Design review of an antibody Fv against a Pseudomonas AlpA family transcriptional regulator

The target was an AlpA family transcriptional regulator from Pseudomonas, or possibly one domain of it: MDFIHTDSPPIFLLRLRDVMDRVGLRSSAIYQSVQRGTFPKPIRLGDSASVAWLDQEVDAWLRTRLMSRPPNPPPRKRRLKGGHEGGQIND

The starting Fv was: VH: QVQLKQSGPGLVQPSQSLSITCTVSGFPLAGYHFHWVRQSPGKGLEWLGVILTNGVKKYNTPFTSRLSINKDNSKSQVFFKMNSLQSNDTAIYYCARAKATDPFRMDYWGQGTLVTVSA VL: DILLTQSPVILSVSPGERVSFSCRASQSIRTNLHWYQQRTNGSPRLLIKYASLSMSGIPSRFSGSGSGTDFTLSINSVESEDIADYYCQQVLELPFTFGAGTKLELK

In silico complex, binder last:
Amino acid sequence: MDFIHTDSPPIFLLRLRDVMDRVGLRSSAIYQSVQRGTFPKPIRLGDSASVAWLDQEVDAWLRTRLMSRPPNPPPRKRRLKGGHEGGQIND
Amino acid sequence: QVQLKQSGPGLVQPSQSLSITCTVSGFPLAGYHFHWVRQSPGKGLEWLGVILTNGVKKYNTPFTSRLSINKDNSKSQVFFKMNSLQSNDTAIYYCARAKATDPFRMDYWGQGTLVTVSA
Amino acid sequence: DILLTQSPVILSVSPGERVSFSCRASQSIRTNLHWYQQRTNGSPRLLIKYASLSMSGIPSRFSGSGSGTDFTLSINSVESEDIADYYCQQVLELPFTFGAGTKLELK
Repeated sequence: MDFIHTDSPPIFLLRLRDVMDRVGLRSSAIYQSVQRGTFPKPIRLGDSASVAWLDQEVDAWLRTRLMSRPPNPPPRKRRLKGGHEGGQIND
Repeated sequence: QVQLKQSGPGLVQPSQSLSITCTVSGFPLAGYHFHWVRQSPGKGLEWLGVILTNGVKKYNTPFTSRLSINKDNSKSQVFFKMNSLQSNDTAIYYCARAKATDPFRMDYWGQGTLVTVSA
Repeated sequence: DILLTQSPVILSVSPGERVSFSCRASQSIRTNLHWYQQRTNGSPRLLIKYASLSMSGIPSRFSGSGSGTDFTLSINSVESEDIADYYCQQVLELPFTFGAGTKLELK
């Protein structure tokens, strides 16, 4: 019988580099989004200036992007005035 | 101070429609997602659907044909409408908010609206 | 849909005792589980997010643990204000689902 070690807790803390790699944003975009309340706030590690993000919150943010994807636009309609068109095809 | 105030209790006849308005204060409605959850003796707490910050809606499958969630950011109101109610739709209906960063976490709830569908 | 089974249905304890609430998921949800408190005539109140993370303002006597399929909410010294129903909720996938609840009452 093989002995399998299953003790690892899930990795739930992400440092800035990890967040950048996972979400595909540069650090300035991440911090701007934190300031605007559109990206999870980091937590402090101990009493230092070091910070990390909760994996669960970054994952929720990523999953939110998939959940927020609008449905395909409706078929194109004749425009009555200048402005936005309906029926644009997403690709 | 964050508040979600729901329109009052309702008595609904079978096959009629239910409408509830959730009016929020203490925060801008546009920056949040809004869920609807009901609570009944038969099924307990049951997630019904959500309207996201950008207006995208997700409904629990059994309710897709008869549920409509809308909002008006300028009035700070979220609207819940459900058609074709039957006696097993008797429940307390709640609106609940979630921050833009996390629609999976309902941090504040309305007071609930008791809806009774006559047998 | 992911089913959540809470046990026991009722917990009867004396003030000051430690209590634990169990929630079991029908499949692994990792740490995608929240705990709520609902007092009589009240709305649900989020206590613990993501299995173990306390919401701001929640008394330190409340704690959560677990991952995968087995989760526990604990109160290390029950107070009379803790009399309520307690629910778990999974948030791994839609539709979100809730356990049937555990009622906490004092002897």

Antibody residues are marked HC for the heavy chain or LC for the light chain and are numbered sequentially along each. Unmarked residues belong to the target. All structures and binding effects here were predicted by computation, and none was measured.

The site centered on a helical stretch from Q56 to S68. The light chain met Q56, E57 and R63, while HC CDR-H3 lay along A60, R63, T64 and M67 and reached the T38 to P40 loop. HC CDR-H2 covered M67, S68 and P70. Each candidate was built on the best design up to that point, called the working design.

The first candidate combined N to T at HC position 54 with Y to D at LC position 50. HC N54, in CDR-H2, had hydrogen-bonded to the S68 backbone, and LC Y50, in CDR-L2, had rested against Q56. Predicted binding trailed that of the starting design by a wide margin. No reliable pose emerged, so the loss could not be traced to particular contacts.

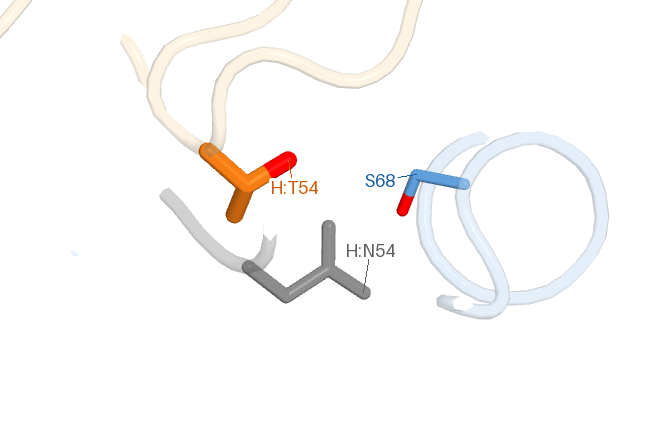
N to T at HC position 54 beside S68, with the old side chain in gray, the new one in orange and the target in blue. Dashes in these pictures mark polar contacts in a single prediction; only those that persist from model to model count as bonds in the text.

Next came F to D at HC position 104 and Y to K at LC position 50. HC F104, in CDR-H3, had lain against A60, R63 and M67, and LC Y50 against Q56. Relative to the working design, computed affinity was sharply lowered. The binder could not be placed with confidence, though trading aromatic contacts for charges that are costly to bury was a plausible cause.

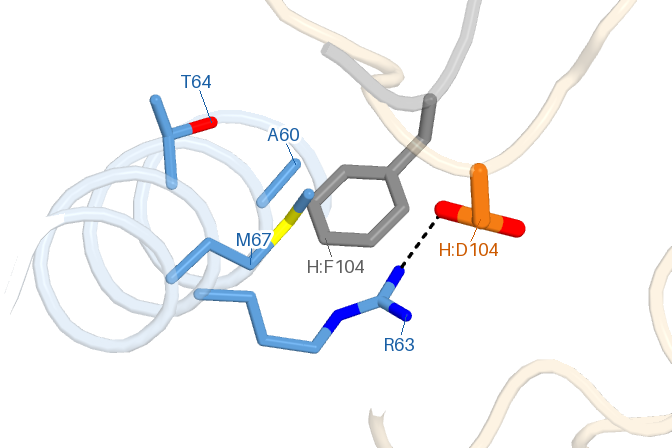
F to D at HC position 104, with target A60, R63, T64 and M67.

R to Y at LC position 30 changed a CDR-L1 residue that had no consistent contact with the target. Binding was expected to fall. The resulting pose was uncertain, and the contacts offered no explanation.

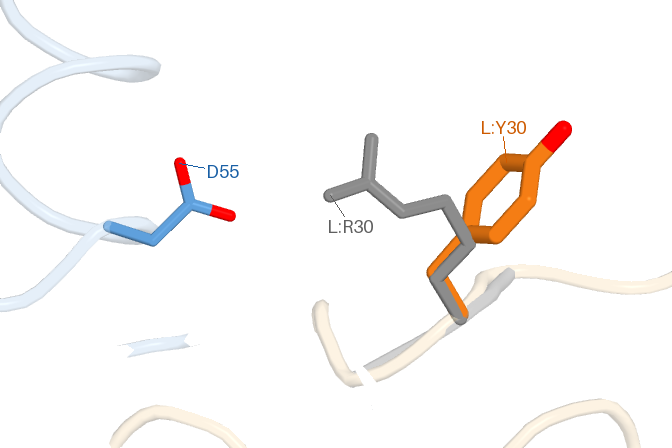
R to Y at LC position 30 near target D55, with the variant laid onto the earlier pose.

L to M at HC position 52 replaced a CDR-H2 leucine that touched M67 and S68. Modelled binding came out about equal to that of the working design, which stayed unchanged. The pose shifted, and the methionine touched only M67. One hydrophobic side chain apparently served as well as the other.

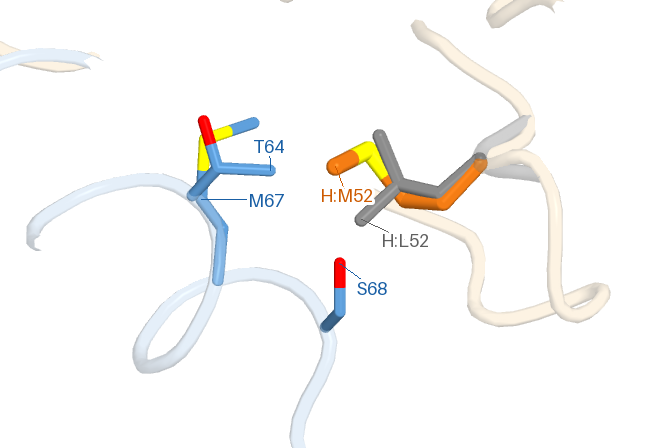
L to M at HC position 52 with target T64, M67 and S68, the old binder laid onto the new pose.

L to M at HC position 52 was then paired with T to Y at HC position 101, where the CDR-H3 threonine had met T38, F39 and P40. Binding was predicted to be better, and both mutations entered the working design. In a shifted pose, HC M52 touched M67 and S68, while HC Y101 covered the T38 to P40 loop and hydrogen-bonded to T64 through its backbone. Since the methionine alone had been neutral, the gain probably depended on the tyrosine, whose ring offered the loop a broader surface.

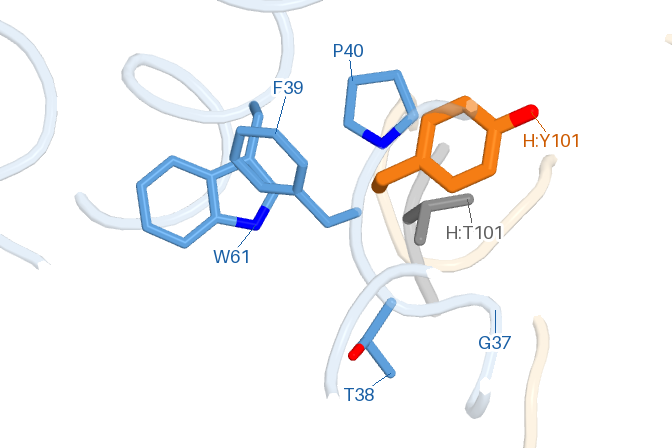
T to Y at HC position 101, with target G37 to P40 and W61.

Another candidate carried K to R at HC position 58 and T to W at LC position 31. HC K58, in CDR-H2, had leaned on M67, and LC T31, in CDR-L1, had only grazed Q56. In the model, this binder appeared to outbind the working design, and both mutations were kept. HC R58 retained the M67 contact and hydrogen-bonded to the backbones of M67 and R69, while LC W31 spread over D55, Q56 and D59. Arginine suits the free carbonyls near a helix end, and tryptophan reaches surface that threonine cannot, so either or both may have helped.

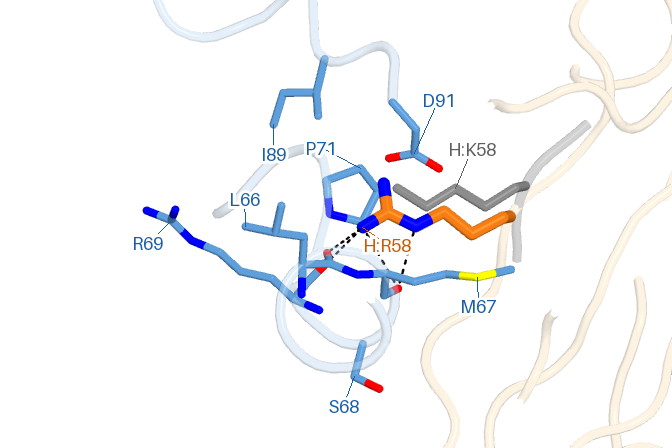
K to R at HC position 58, with target residues including L66, M67, S68 and R69.

N to D at LC position 32, in CDR-L1, came with L to I at LC position 92, in CDR-L3. Both old residues had hydrogen-bonded to R63, the leucine through its backbone. Predicted binding resembled that of the working design, and neither mutation was kept. LC I92 preserved the backbone bond, and LC D32 formed a salt bridge with R63 but sat near the like-charged D59. LC R30 did the reverse, pairing with D59 while approaching R63. Attraction and repulsion may have cancelled.

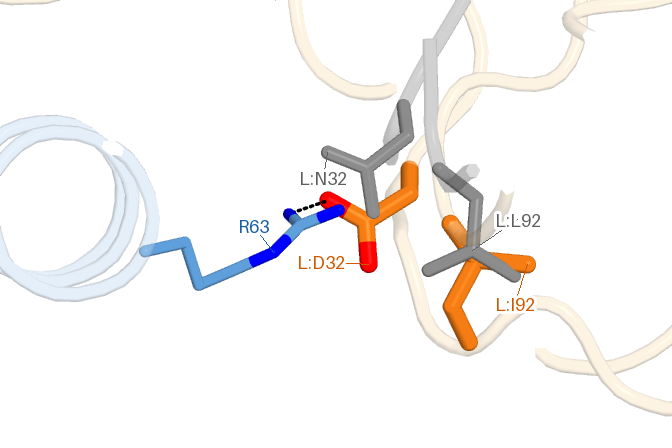
N to D at LC position 32 and L to I at LC position 92, with target R63.

P to S at HC position 28 altered a CDR-H1 residue with no lasting target contact. Computed affinity was neither raised nor lowered, and the proline stayed. The serine also failed to engage the target, which suggested that the position lay outside the interface.

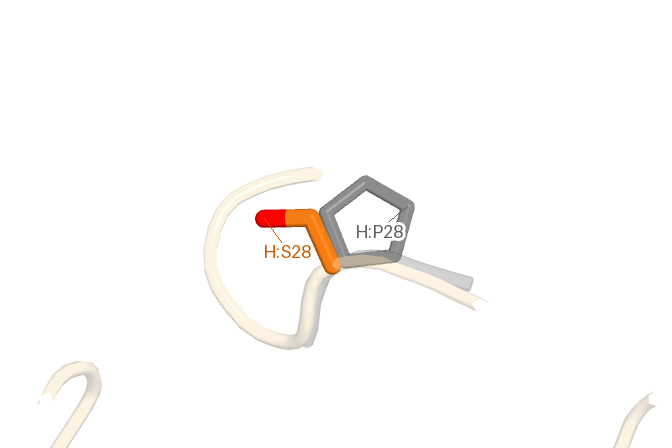
P to S at HC position 28, with no target residue close enough to draw.

V to A at HC position 56 was combined with A to G at HC position 100. The CDR-H2 valine had nestled against S68, R69 and P70, and the CDR-H3 alanine against T38. Binding was expected to fall steeply. HC A56 reached only S68, and HC G100 left T38 and merely brushed T64. Both mutations removed nonpolar surface, and glycine may also have loosened its loop.

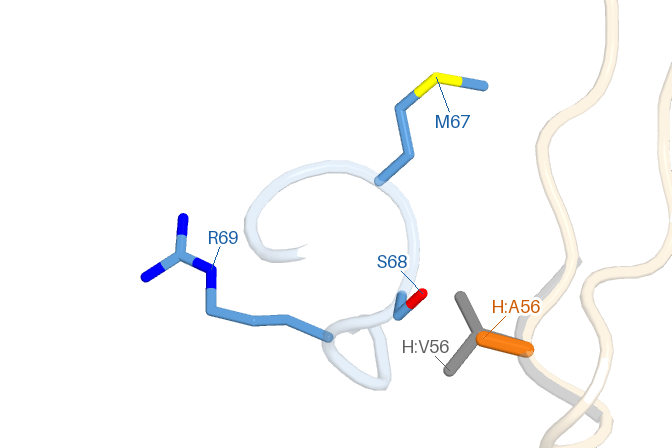
V to A at HC position 56 with target M67, S68 and R69, the old binder laid onto the new pose.

The next candidate joined V to T at HC position 56 with W to S at LC position 31. The valine had covered S68 to P70, and the tryptophan D55, Q56 and D59. Modelled binding came out far weaker than for the working design. HC T56 touched S68 and hydrogen-bonded to its backbone but lost R69 and P70. LC S31 only skimmed P9, P10 and Q56, while LC S52 picked up P9. The new contacts apparently could not repay the lost packing.

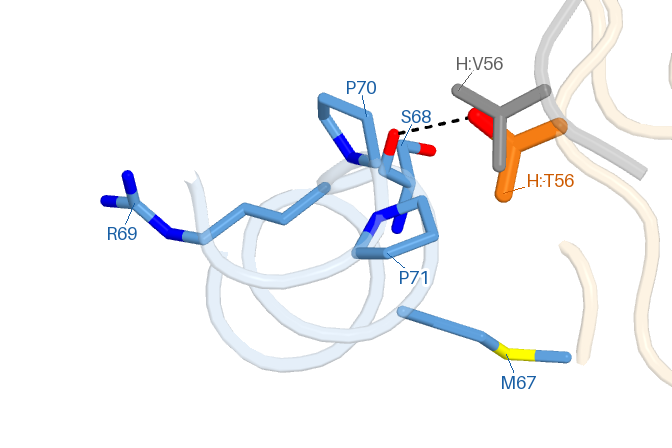
V to T at HC position 56, with target M67 to P71.

V to P at HC position 56 was tried with N to M at LC position 32, replacing the valine on S68 to P70 and the asparagine bonded to R63. Binding was predicted to be much poorer. HC P56 scarcely reached S68, and nearby HC N54 lost its bond to the S68 backbone, perhaps because proline reshaped the loop. LC M32 lay against R63 without the hydrogen bond. Either change could have contributed.

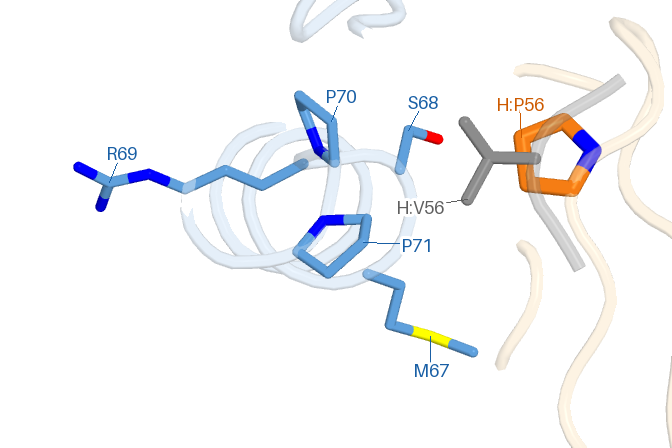
V to P at HC position 56, with target M67 to P71.

F to Q at HC position 104 was paired with W to T at LC position 31. The phenylalanine had sat on A60, R63 and M67, and the tryptophan on D55, Q56 and D59. The modelled binder appeared to underperform the working design badly. HC Q104 made only glancing contact with the same residues, and LC T31 held no steady contact. HC R58 also lost its packing against M67, HC Y101 left T38, and LC V91 lost its backbone bond to R63. LC F96 gained M67, while LC R30 drew near the like-charged R63. The spread of changes suggested that one or both rings helped seat the whole interface.

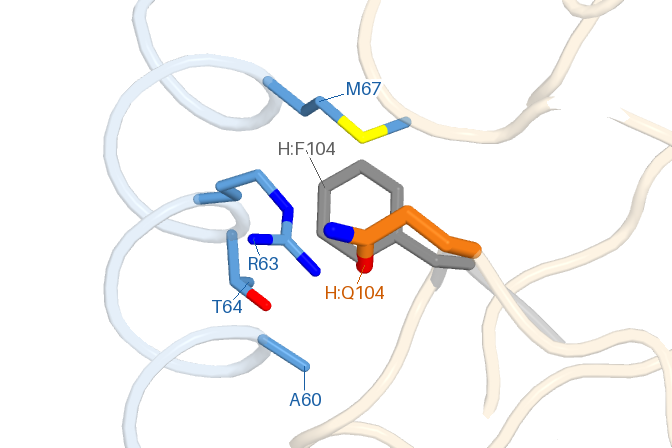
F to Q at HC position 104, with target A60, R63, T64 and M67.

V to I at HC position 56 came with Y to L at HC position 101. The valine had touched S68 to P70, and the tyrosine by then spanned G37 to P40. Predicted binding trailed that of the working design. HC I56 kept the valine's partners, whereas HC L101 lost G37. HC M52 also slipped off S68, and HC R58 and HC P103 stopped packing against M67. Either change in shape may have disturbed the fit of its neighbors.

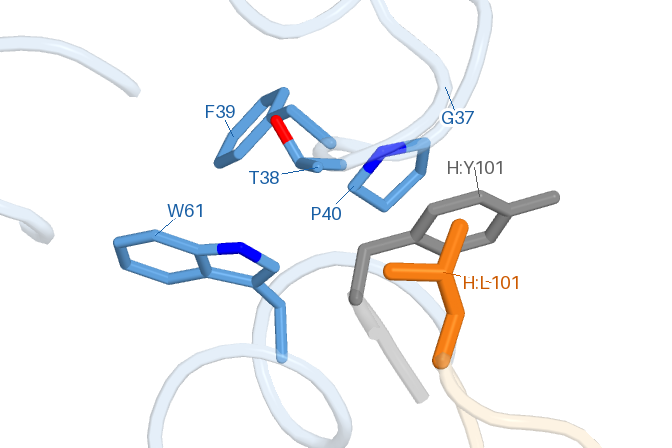
Y to L at HC position 101, with target G37 to P40 and W61.

W to K at LC position 31, made alone, replaced the ring lying over D55, Q56 and D59. Relative to the working design, computed affinity was lowered. The lysine touched only Q56 and formed no salt bridge with either aspartate. Although acidic, this patch seemed to prefer a broad ring, in keeping with the sparse contacts of serine and threonine there.

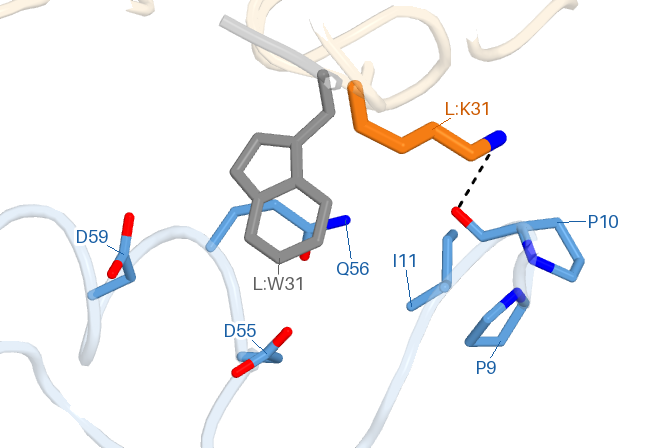
W to K at LC position 31, with target P9 to I11, D55, Q56 and D59.

A to L at HC position 100 was combined with N to G at LC position 32. The alanine had touched T38, and the asparagine had hydrogen-bonded to R63. Binding was expected to drop a long way. HC L100 still touched only T38, LC G32 lost hold of the target, and LC R30 paired with D59 while nearing R63. Losing the bond to R63 was a plausible cause, though a cost from the bulkier leucine could not be excluded.

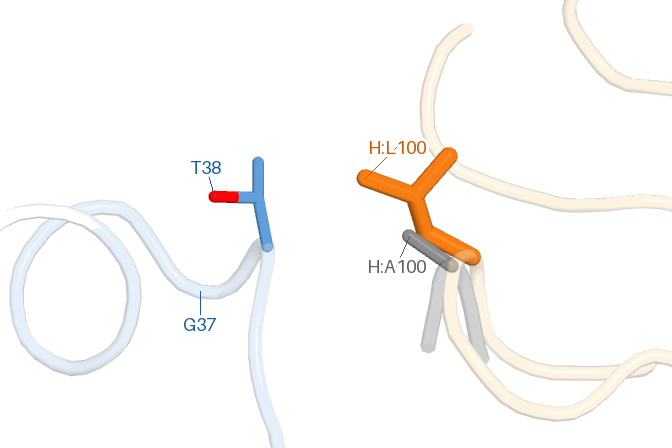
A to L at HC position 100, with target G37 and T38.

P to V at HC position 103 changed a CDR-H3 proline that rested on T64 and M67. Modelled binding came out stronger than for the working design, and the mutation was carried forward. The valine kept both contacts and added a hydrogen bond from its backbone to T64. Proline lacks an amide hydrogen, so valine probably supplied a donor while preserving the nonpolar fit.

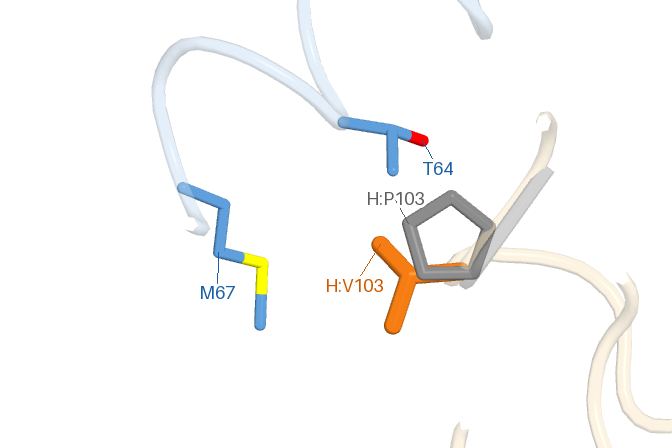
P to V at HC position 103, with target T64 and M67.

S to T at LC position 52 altered a CDR-L2 serine that touched P9. Binding was predicted to be comparable, and the serine stayed. The threonine only grazed I11, while LC W31 regained contact with D55 and HC A100 lost T38. These small exchanges may have balanced out.

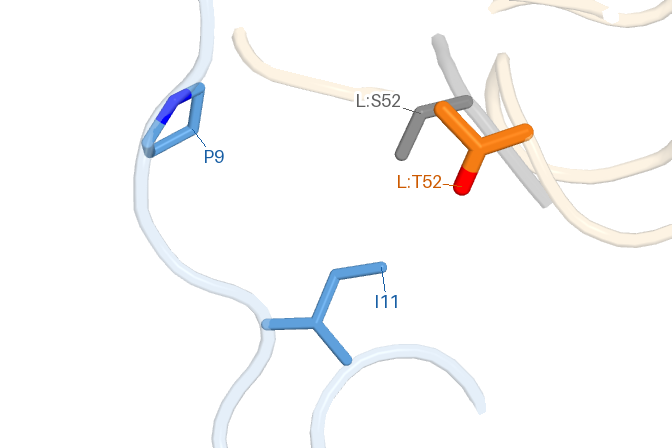
S to T at LC position 52, with target P9 and I11.

The best design overall differed from the start by HC M52, HC R58, HC Y101, HC V103 and LC W31. It was predicted to bind far better than the starting Fv, and its interface was modelled with confidence.

Its sequence was: VH: QVQLKQSGPGLVQPSQSLSITCTVSGFPLAGYHFHWVRQSPGKGLEWLGVIMTNGVKRYNTPFTSRLSINKDNSKSQVFFKMNSLQSNDTAIYYCARAKAYDVFRMDYWGQGTLVTVSA VL: DILLTQSPVILSVSPGERVSFSCRASQSIRWNLHWYQQRTNGSPRLLIKYASLSMSGIPSRFSGSGSGTDFTLSINSVESEDIADYYCQQVLELPFTFGAGTKLELK

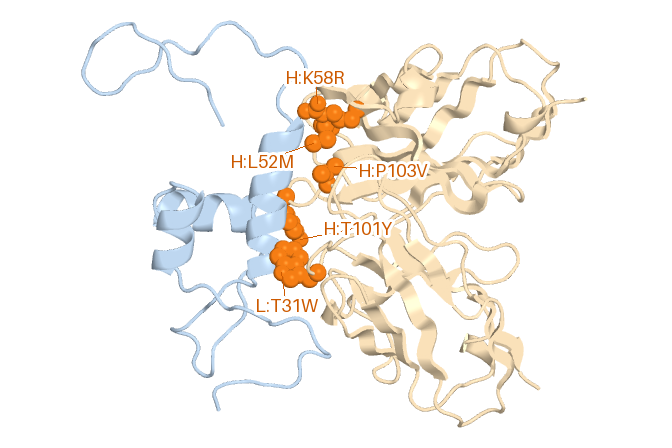
The whole final complex, with the target in pale blue, the binder in pale orange and the side chains that differ from the start as orange spheres.

The predictions favored a nonpolar surface over the target helix from A60 to M67, supplied by aromatic HC F104 together with HC V103, LC L94 and methionine or leucine at HC position 52. Around it they favored hydrogen bonds: from the HC V103 backbone to T64, from HC N54 and HC R58 to the target backbone at M67 to R69, and between R63 and LC N32 along with the backbones of LC V91 and LC L92. The edges suited broad aromatics, with HC Y101 on the T38 to P40 loop and LC W31 and LC Y50 around Q56. HC V56 covered S68 and P70, and LC K49 kept its salt bridge with E57.

The predictions disfavored candidates that replaced those aromatics with small, aliphatic, polar or charged residues, substituted HC N54 or HC V56, or removed the polar group at LC position 32. Most of that evidence came from paired mutations, so the share of each position remained uncertain. Added charge near D59 and R63 brought no predicted gain, probably because a group attracted to one was liable to be repelled by the other.